A binder at this site has to cover nonpolar side chains while accommodating the acidic and polar groups scattered among them, on a surface made of helices and adjoining loops. The target was a VapC family toxin of a type II toxin-antitoxin system from Gracilimonas, and the binder was a 114-residue nanobody. All structures and binding outcomes here were predicted by computation, not measured.

Target sequence: MTGDLKVIDASLALKWAVNEEHSEEALSLLDELDVFICPEVFYLEIDAVLTKRVRIRELEAQEAKEIKNNFRALPCKLISHSQIDEIAFDLSTSFNISYFDALYLSTALKFNTVVQTADVRFFNALQNTEYKNHIEKLQGV

Starting nanobody: QVQLVETGGGLVQPGGSLRLSCTASGFTLPIFAMTWYRQAPGKQRELVAVIYVVRGSTNYTDSVRGRFTISRDNTKNMVYLQMNSLKPEDTAVYYCNVNRSSSWGQGTQVTVSS

Predicted structure:
């Protein structure tokens, strides 16, 4: 139960709810998780994607609300922004990663674990850094 | 506690049809996707079809595309597999699953034979 907790970013988690490339691999990962860790930006990013998909008519508003509620029912250990913001700022100003990506990496550093991501650019940005062992790419990506 | 109950299997001639049903209960996580798998004797369990709960999009393994249809009823916890134009190679135990989890029911036997 208290094994390795993983940080899940929004790029991976959205594949649970929307049928897209590598959704099958993402769902398999969900089965392996008892609980996962996420910074507050996780829910912001998910909601931003869902609301955009409604605006561009890829989802109905009711469908998007159902997906939003499903994400809120997941067993996530939510990490407050204030616990990670200074580390994330330093990472994003020192490496070529976005501040949002740095928030996930900072969470993984704080808990001595890894970010599970479907974002190949984020994964690749860390491979020649001291943080390469703190990020993992979704299987098949 | 998680329970998966598959029904609707049986013996059918080649070219025939069957409709499988599955009831899922006891899940504590939200259900994102429901799937059908099958396992023939001596083979690994393989994916057959998946349906995503919101919006209802579907995917199928190539060998059943156009012959099998996965669907849900108005309840979120039941899934069906309509199997048409059955072939001997469709003979297997069929299992439903939720979120591609490690929880399994007993399955339902489908046998396609002359």
């Amino acid at each position: 139960m208290t094994g390795d907790l993983k940080v899940i970013d929004a790029s991976l988690a959205l594949k649970w709810a929307v049928n897209e490339e590598h959704s099958e691999e993402a769902l398999s990962l969900l089965d392996e998780l008892d609980v996962f860790i996420c910074p507050e930006v996780f829910y912001l990013e998910i909601d931003a994607v869902l609301t955009k998909r409604v605006r561009i008519r890829e989802l109905e508003a009711q469908e998007a609300k159902e997906i939003k509620n499903n994400f809120r029912a997941l067993p996530c250990k939510l990490i407050s922004h204030s616990q990670i913001d200074e580390i994330a700022f330093d990472l994003s100003t020192s490496f070529n990663i976005s501040y949002f990506d740095a928030l996930y990496l900072s969470t993984a550093l704080k808990f001595n674990t890894v970010v599970q991501t479907a974002d190949v650019r984020f994964f690749n940005a860390l491979q020649n850094t001291e943080y390469k062992n703190h990020i993992e790419k979704l299987q098949g990506v | 506690q998680v329970q998966l109950v598959e029904t609707g299997g049986g013996l059918v001639q080649p070219g025939g049809s069957l409709r499988l049903s599955c009831t899922a209960s006891g899940f504590t996580l939200p259900i994102f996707a429901m799937t059908w798998y099958r396992q023939a004797p001596g083979k690994q369990r393989e994916l057959v079809a998946v349906i995503y709960v919101v919006r209802g999009s579907t995917n199928y393994t190539d060998s059943v595309r156009g012959r099998f249809t996965i669907s849900r009823d108005n309840t979120k916890n039941m899934v069906y597999l309509q199997m048409n134009s059955l072939k001997p190679e469709d003979t297997a135990v069929y299992y439903c699953n939720v979120n591609r989890s490690s929880s399994w029911g007993q399955g339902t036997q489908v046998t396609v034979s002359s």

Numbering runs sequentially along each chain, without an antibody scheme. Every mutation was in the binder, and each mutant was compared with the reference, the best design up to that point.

## Mutant 1

This mutant combined p.Leu29Tyr in CDR1 with p.Tyr52Gly and p.Thr58Asp in CDR2. Leu29 had rested on target Pro75, Tyr52 had covered target Asn19, Ser23 and Leu27, and Thr58 had grazed Asn19. Introduced into the reference, the mutations produced a predicted loss in binding. No reliable pose emerged. Removing the Tyr52 ring was a plausible cause, though it was not tested alone.

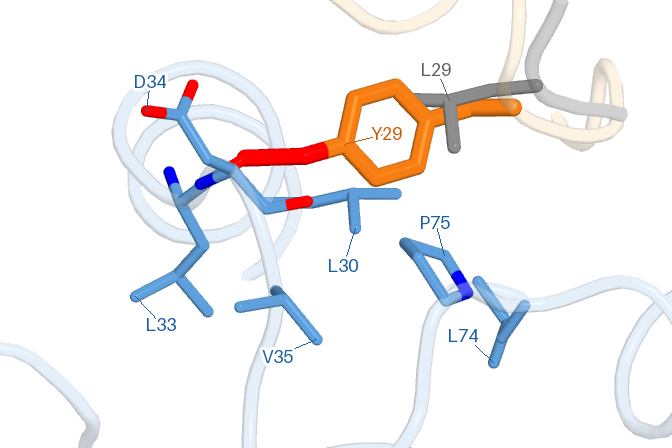
The p.Leu29Tyr site near target Leu30, Leu74 and Pro75, with the old side chain gray, the new one orange and target residues blue. In every panel, a dashed line is a polar contact in that particular model; the text follows the consensus of the predictions, so the two can differ.

## Mutant 2

The single mutation p.Ser102Asn changed a CDR3 residue whose backbone hydrogen-bonded to target Asp31. Predicted affinity was essentially unaltered. Asn102 kept that bond and added another to Asp31, perhaps worth little because water competes well for such groups. The starting design remained the reference.

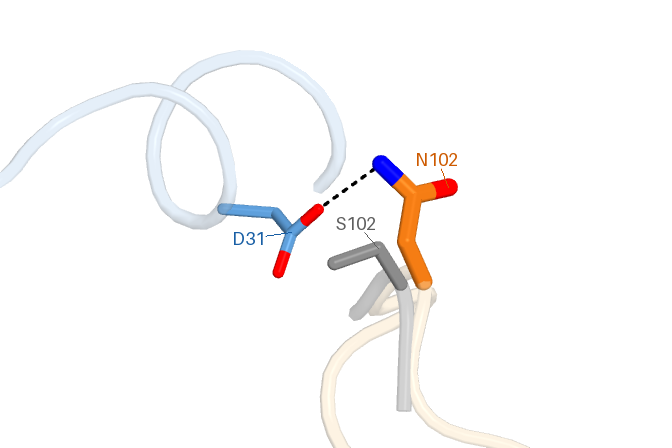
The p.Ser102Asn site beside target Asp31.

## Mutant 3

Here p.Phe32Tyr in CDR1 accompanied p.Arg100Lys and p.Ser101Thr in CDR3. Phe32 had nestled among target Trp16, Ala17, Leu30, Asn70 and Leu74. Arg100 had lain against target Glu24 and Leu27, forming a salt bridge with Glu24, while Ser101 had skimmed Asp31. The model indicated severely impaired binding and gave no dependable pose. Although all three changes were conservative, a hydroxyl may have been costly in the largely nonpolar surroundings of Phe32.

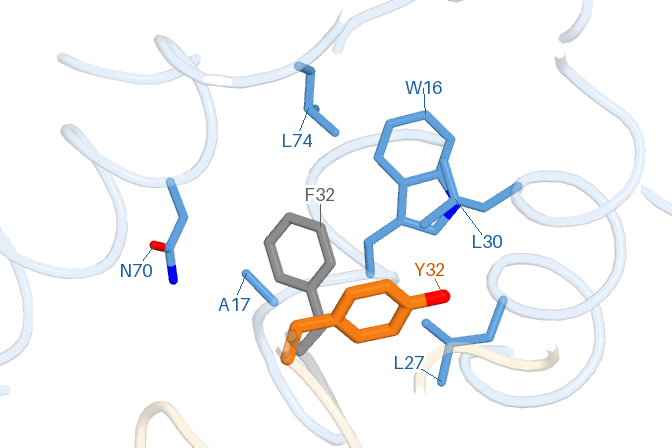
The p.Phe32Tyr variant laid onto the earlier pose, with target Trp16, Ala17, Leu30, Asn70 and Leu74.

## Mutant 4

The mutation p.Pro30Ser replaced a CDR1 residue lying against target Asn70, Ala73 and Leu74, and p.Arg100Asn replaced the partner of target Glu24. The predicted outcome was a large loss of affinity. The complex could not be modelled with confidence. Serine may have loosened CDR1 and given up nonpolar contact, but its effect was inseparable from that of Asn100.

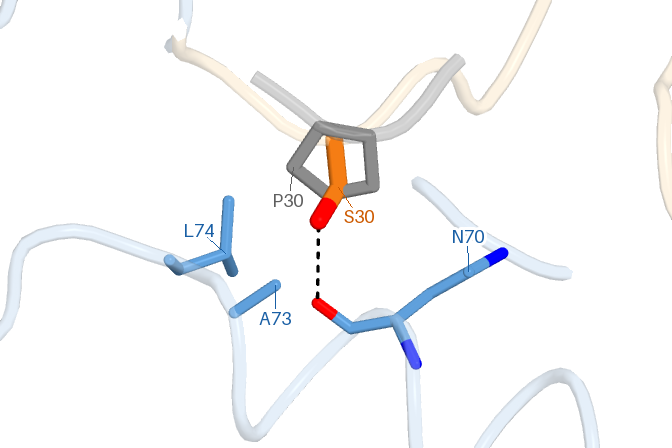
The p.Pro30Ser site with target Asn70, Ala73 and Leu74.

## Mutant 5

This mutant paired p.Phe32Leu, at the ring touching target Trp16 and Leu74, with p.Asn99Ile, at a CDR3 residue that only brushed target Leu27 and Leu30. Once both were made, the binder was expected to grip far more loosely than the reference. Its placement was uncertain. Leucine may have filled the space less well than a flat ring, or the branched Ile99 may have disturbed CDR3.

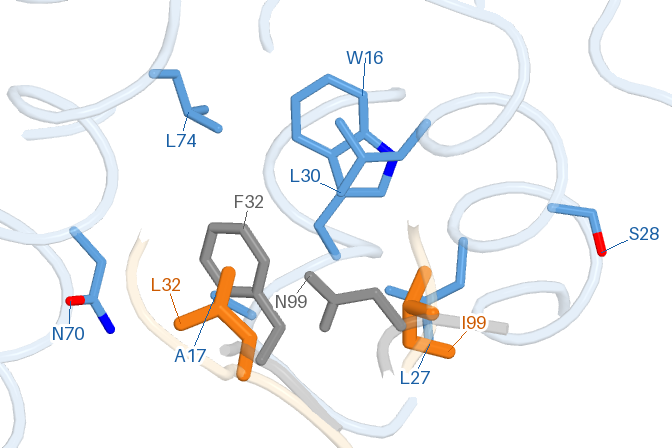
The p.Phe32Leu and p.Asn99Ile variant laid onto the earlier pose, with target Trp16, Leu27, Leu30 and Leu74.

## Mutant 6

On its own, p.Arg100Pro removed the side chain that had touched target Leu27 and formed the salt bridge with Glu24. According to the structural model, it increased binding, and this mutant became the reference.

Pro100 sat against target Leu30. Elsewhere, binder Phe32 reached target Phe71, Ala33 met Leu27, and framework Leu47 met Glu24. Binder Pro30 lost target Leu74, and Ser102 lost its backbone bond to Asp31. Proline probably restrained CDR3 and let the nanobody settle differently, with new packing that outweighed the salt bridge.

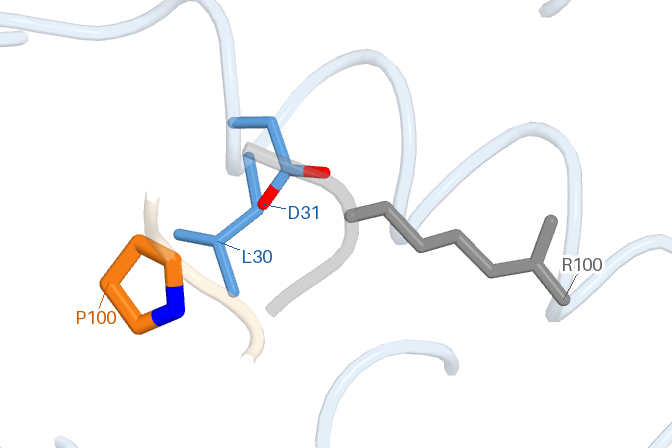
The p.Arg100Pro site with target Leu30 and Asp31, the old binder laid onto the new pose.

## Mutant 7

Two CDR2 mutations came together, p.Tyr52Ser and p.Val54Phe. Tyr52 had spanned target Val18, Asn19, Ser23 and Leu27, and Val54 had fitted against target Glu63, Glu66 and Ile67. Introduced into the reference, the pair caused a steep predicted loss in binding. No trustworthy pose was found. Serine could have left a gap at one position, and phenylalanine could have crowded the helix at the other.

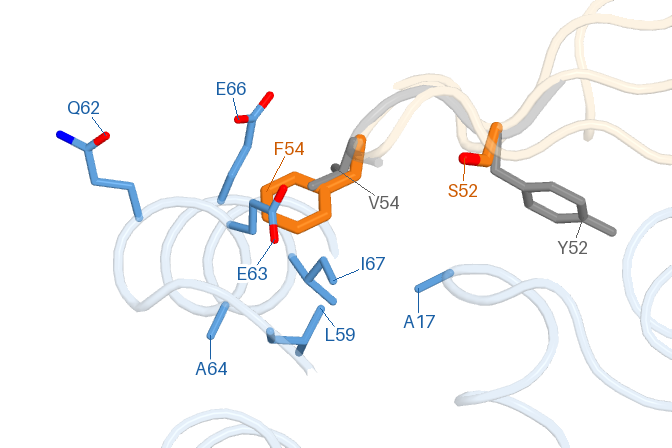
The p.Tyr52Ser and p.Val54Phe variant laid onto the earlier pose, with target Ala17, Glu63, Glu66 and Ile67.

## Mutant 8

The mutation p.Phe32Tyr returned, now with p.Asn99Tyr. The contacts of Phe32 by then included target Phe71, while Asn99 touched target Leu27 and hydrogen-bonded to Asp31. Predicted affinity was badly compromised. The pose was again unreliable. A second loss with Tyr32 strengthened the suspicion about its hydroxyl, although a bulky ring at 99 could also have been responsible.

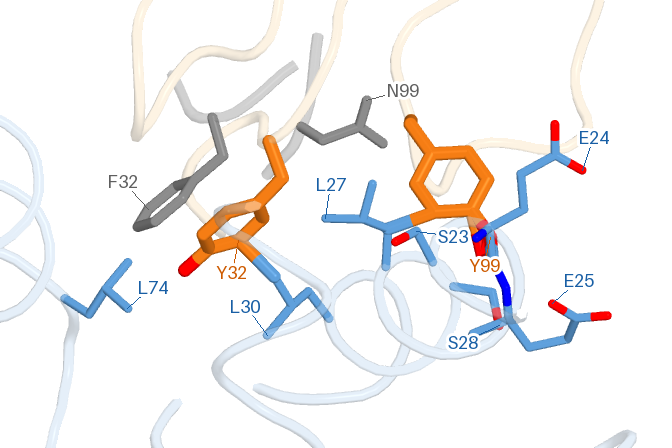
The p.Phe32Tyr and p.Asn99Tyr sites with target Glu24, Leu27, Leu30 and Leu74.

## Mutant 9

This mutant carried p.Tyr52Arg, p.Arg55Gly and the reversion p.Pro100Arg. Tyr52 had stretched from target Val18 to Leu27, and Pro100 had touched target Leu30. Arg55 in CDR2 had contacted target Leu59, bonded to the Glu58 backbone and formed a salt bridge with Glu63. The model indicated impaired binding.

Arg52 hydrogen-bonded to target Asn19, Ser23 and the backbone of Trp16 and Val18, but no longer packed on Leu27. Gly55 scarcely reached Glu63. Arg100 recovered its salt bridge, while the Ala33 and Leu47 contacts that had come with proline disappeared. The added polar bonds apparently did not repay the lost packing.

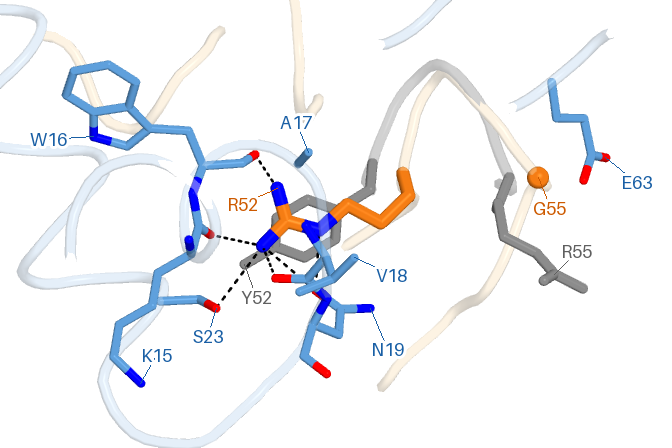
The p.Tyr52Arg and p.Arg55Gly sites with target Trp16, Val18, Asn19, Ser23 and Glu63.

## Mutant 10

The same CDR2 positions received p.Tyr52Trp and p.Arg55Tyr, replacing the ring over target Asn19 and Leu27 and the arginine paired with Glu63. The predicted outcome was a gain of affinity, and both were carried forward.

Trp52 kept the tyrosine's contacts, added target Ala17 and hydrogen-bonded to the Trp16 backbone. Tyr55 lay against target Val18, Leu59 and Glu63 and bonded to the Asn19 backbone. Binder Ser57 also bonded to Asn19. Both rings offered broad surface plus a hydrogen-bond donor, which likely suited this mix of nonpolar side chains and accessible backbone. Their separate contributions were unknown.

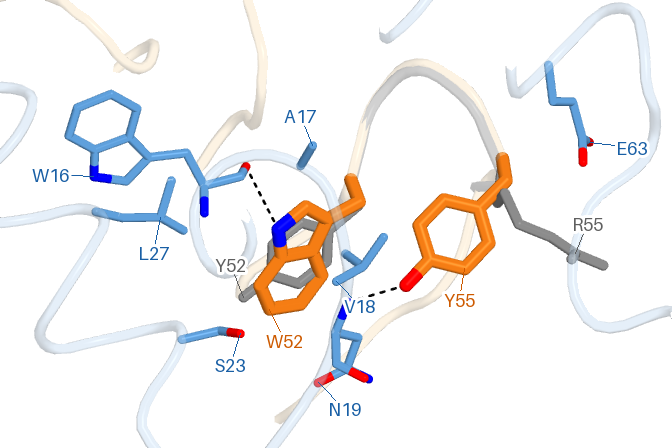
The p.Tyr52Trp and p.Arg55Tyr sites with target Trp16, Ala17, Val18, Asn19, Leu27 and Glu63.

## Mutant 11

Next came p.Pro30Glu, p.Tyr55Gln and p.Asn59Val. Pro30 had touched target Asn70 and Ala73, Tyr55 had covered target Val18, Leu59 and Glu63, and Asn59 in CDR2 had hydrogen-bonded to target Glu24. With these in place, the binder was expected to hold less tightly than the reference.

Glu30 kept the proline's contacts. Gln55 retained target Leu59 and bonded to Glu63 and the Glu58 backbone, but gave up Val18 and Asn19. Val59 touched Glu24 without a hydrogen bond. Binder Ser57 and Thr58 also released Asn19, and Leu29 left Pro75. A weaker hold around target Val18 and Asn19 was one likely contributor.

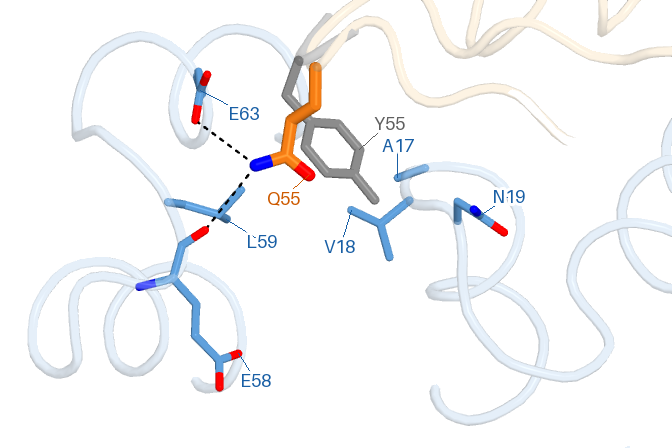
The p.Tyr55Gln site with target Val18, Asn19, Glu58, Leu59 and Glu63.

## Mutant 12

This mutant joined p.Ser57Glu in CDR2 with p.Asn99Lys and p.Ser102Asn in CDR3. Ser57 had hydrogen-bonded to target Asn19, Asn99 had touched target Leu27 and bonded to Asp31, and Ser102 had only grazed Asp31. According to the structural model, binding increased, and all three entered the reference.

Glu57 both bonded to and packed against Asn19. Lys99 laid its chain across target Leu27 and Leu30 and formed a salt bridge with Asp31, matching nonpolar surface and charge with one residue. Asn102 remained marginal, so the first two mutations were the likelier contributors. The gain came despite binder Phe32 losing target Leu30, and Thr58 and Asn59 losing hydrogen bonds.

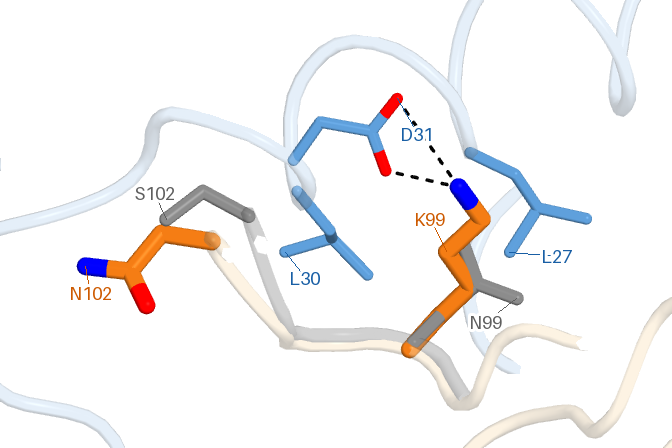
The p.Asn99Lys and p.Ser102Asn sites with target Leu27, Leu30 and Asp31.

## Mutant 13

The lone mutation p.Glu57Tyr replaced the side chain that packed against and hydrogen-bonded to target Asn19. Introduced into the reference, it produced a predicted loss in binding. Tyr57 still touched Asn19 but made no hydrogen bond, and binder Tyr55 lost contact with target Glu63. This position seemed to need a well-placed polar group, which both serine and glutamate had supplied.

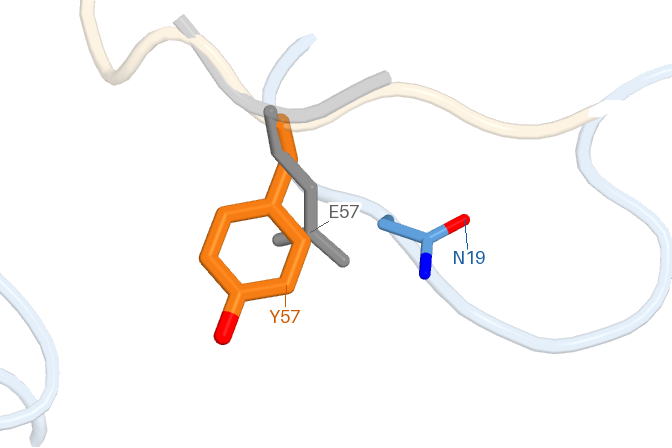
The p.Glu57Tyr site beside target Asn19.

## Mutant 14

Here p.Ala33Gly in CDR1 was combined with p.Trp52His. Both old residues had touched target Leu27, and Trp52 had also covered Ala17, Val18, Asn19 and Ser23. Predicted affinity was sharply reduced.

Gly33 hardly reached Leu27. His52 preserved the bond to the target Trp16 backbone but lost Ala17, Ser23 and Leu27, and binder Glu57 lost its bond to Asn19. A few new contacts elsewhere did not compensate. Uncovering Leu27 at both positions probably mattered, and the backbone bond was not enough to offset it.

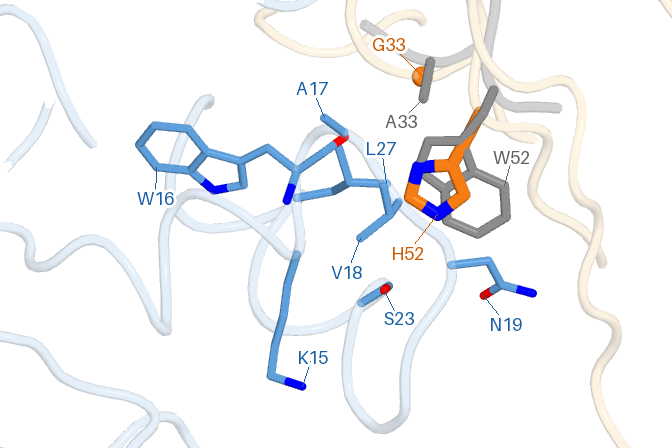
The p.Trp52His and p.Ala33Gly sites with target Trp16, Ala17, Asn19, Ser23 and Leu27.

## Mutant 15

This mutant carried p.Phe32Val, p.Val54Ser and p.Pro100Gln. Phe32 had sat among target Trp16, Ala17, Asn70, Phe71 and Leu74, Val54 against Glu63, Glu66 and Ile67, and Pro100 against Leu30. The model indicated greatly impaired binding and offered no credible pose. Three nonpolar residues had become smaller or more polar at once, so the loss could not be assigned to any one.

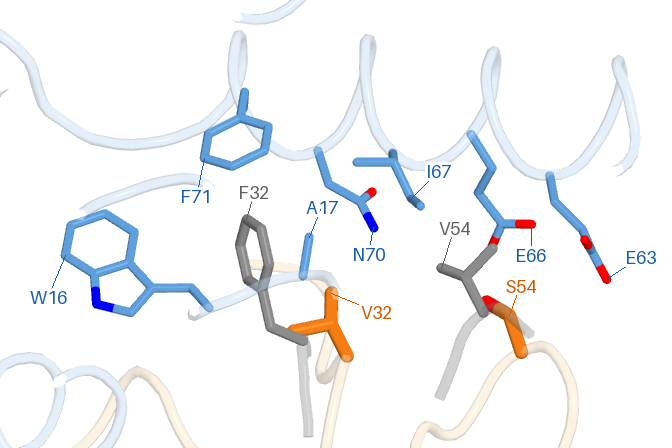
The p.Phe32Val and p.Val54Ser sites laid onto the earlier pose, with target Trp16, Glu63, Ile67, Asn70 and Phe71.

## What the predictions favored

Mutant 12 was the best design, with a confidently modelled interface and predicted binding far better than the start. It carried p.Tyr52Trp, p.Arg55Tyr, p.Ser57Glu, p.Asn99Lys, p.Arg100Pro and p.Ser102Asn.

Final nanobody: QVQLVETGGGLVQPGGSLRLSCTASGFTLPIFAMTWYRQAPGKQRELVAVIWVVYGETNYTDSVRGRFTISRDNTKNMVYLQMNSLKPEDTAVYYCNVKPSNSWGQGTQVTVSS

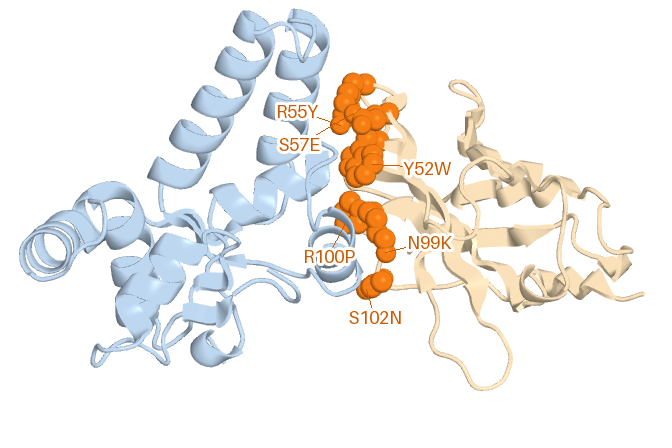
The final complex, with the target pale blue, the binder pale orange and side chains that differ from the start as orange spheres.

In CDR1, the predictions favored keeping Phe32 against target Trp16, Phe71 and Leu74, flanked by Pro30 and Ala33. Every mutant that replaced Phe32 fared far worse, although each carried other mutations. In CDR2, they favored a large aromatic at 52 reaching from the target Trp16 backbone to Leu27, a compact valine at 54 against Ile67, tyrosine at 55 over Val18 and Leu59, and a hydrogen-bonding partner for Asn19 at 57. In CDR3, they favored lysine at 99, crossing target Leu27 and Leu30 to reach Asp31, and proline at 100, the only gain isolated by a single mutation. Asparagine at 102 made little difference.

The changes to avoid, by these predictions, were replacing Phe32, shrinking residue 52, putting tyrosine at 57 and giving up packing on target Leu27 for extra polar bonds. Salt bridges to target Glu24 and Glu63 were dispensable, and polar contacts appeared most useful when the same side chain also packed against the target.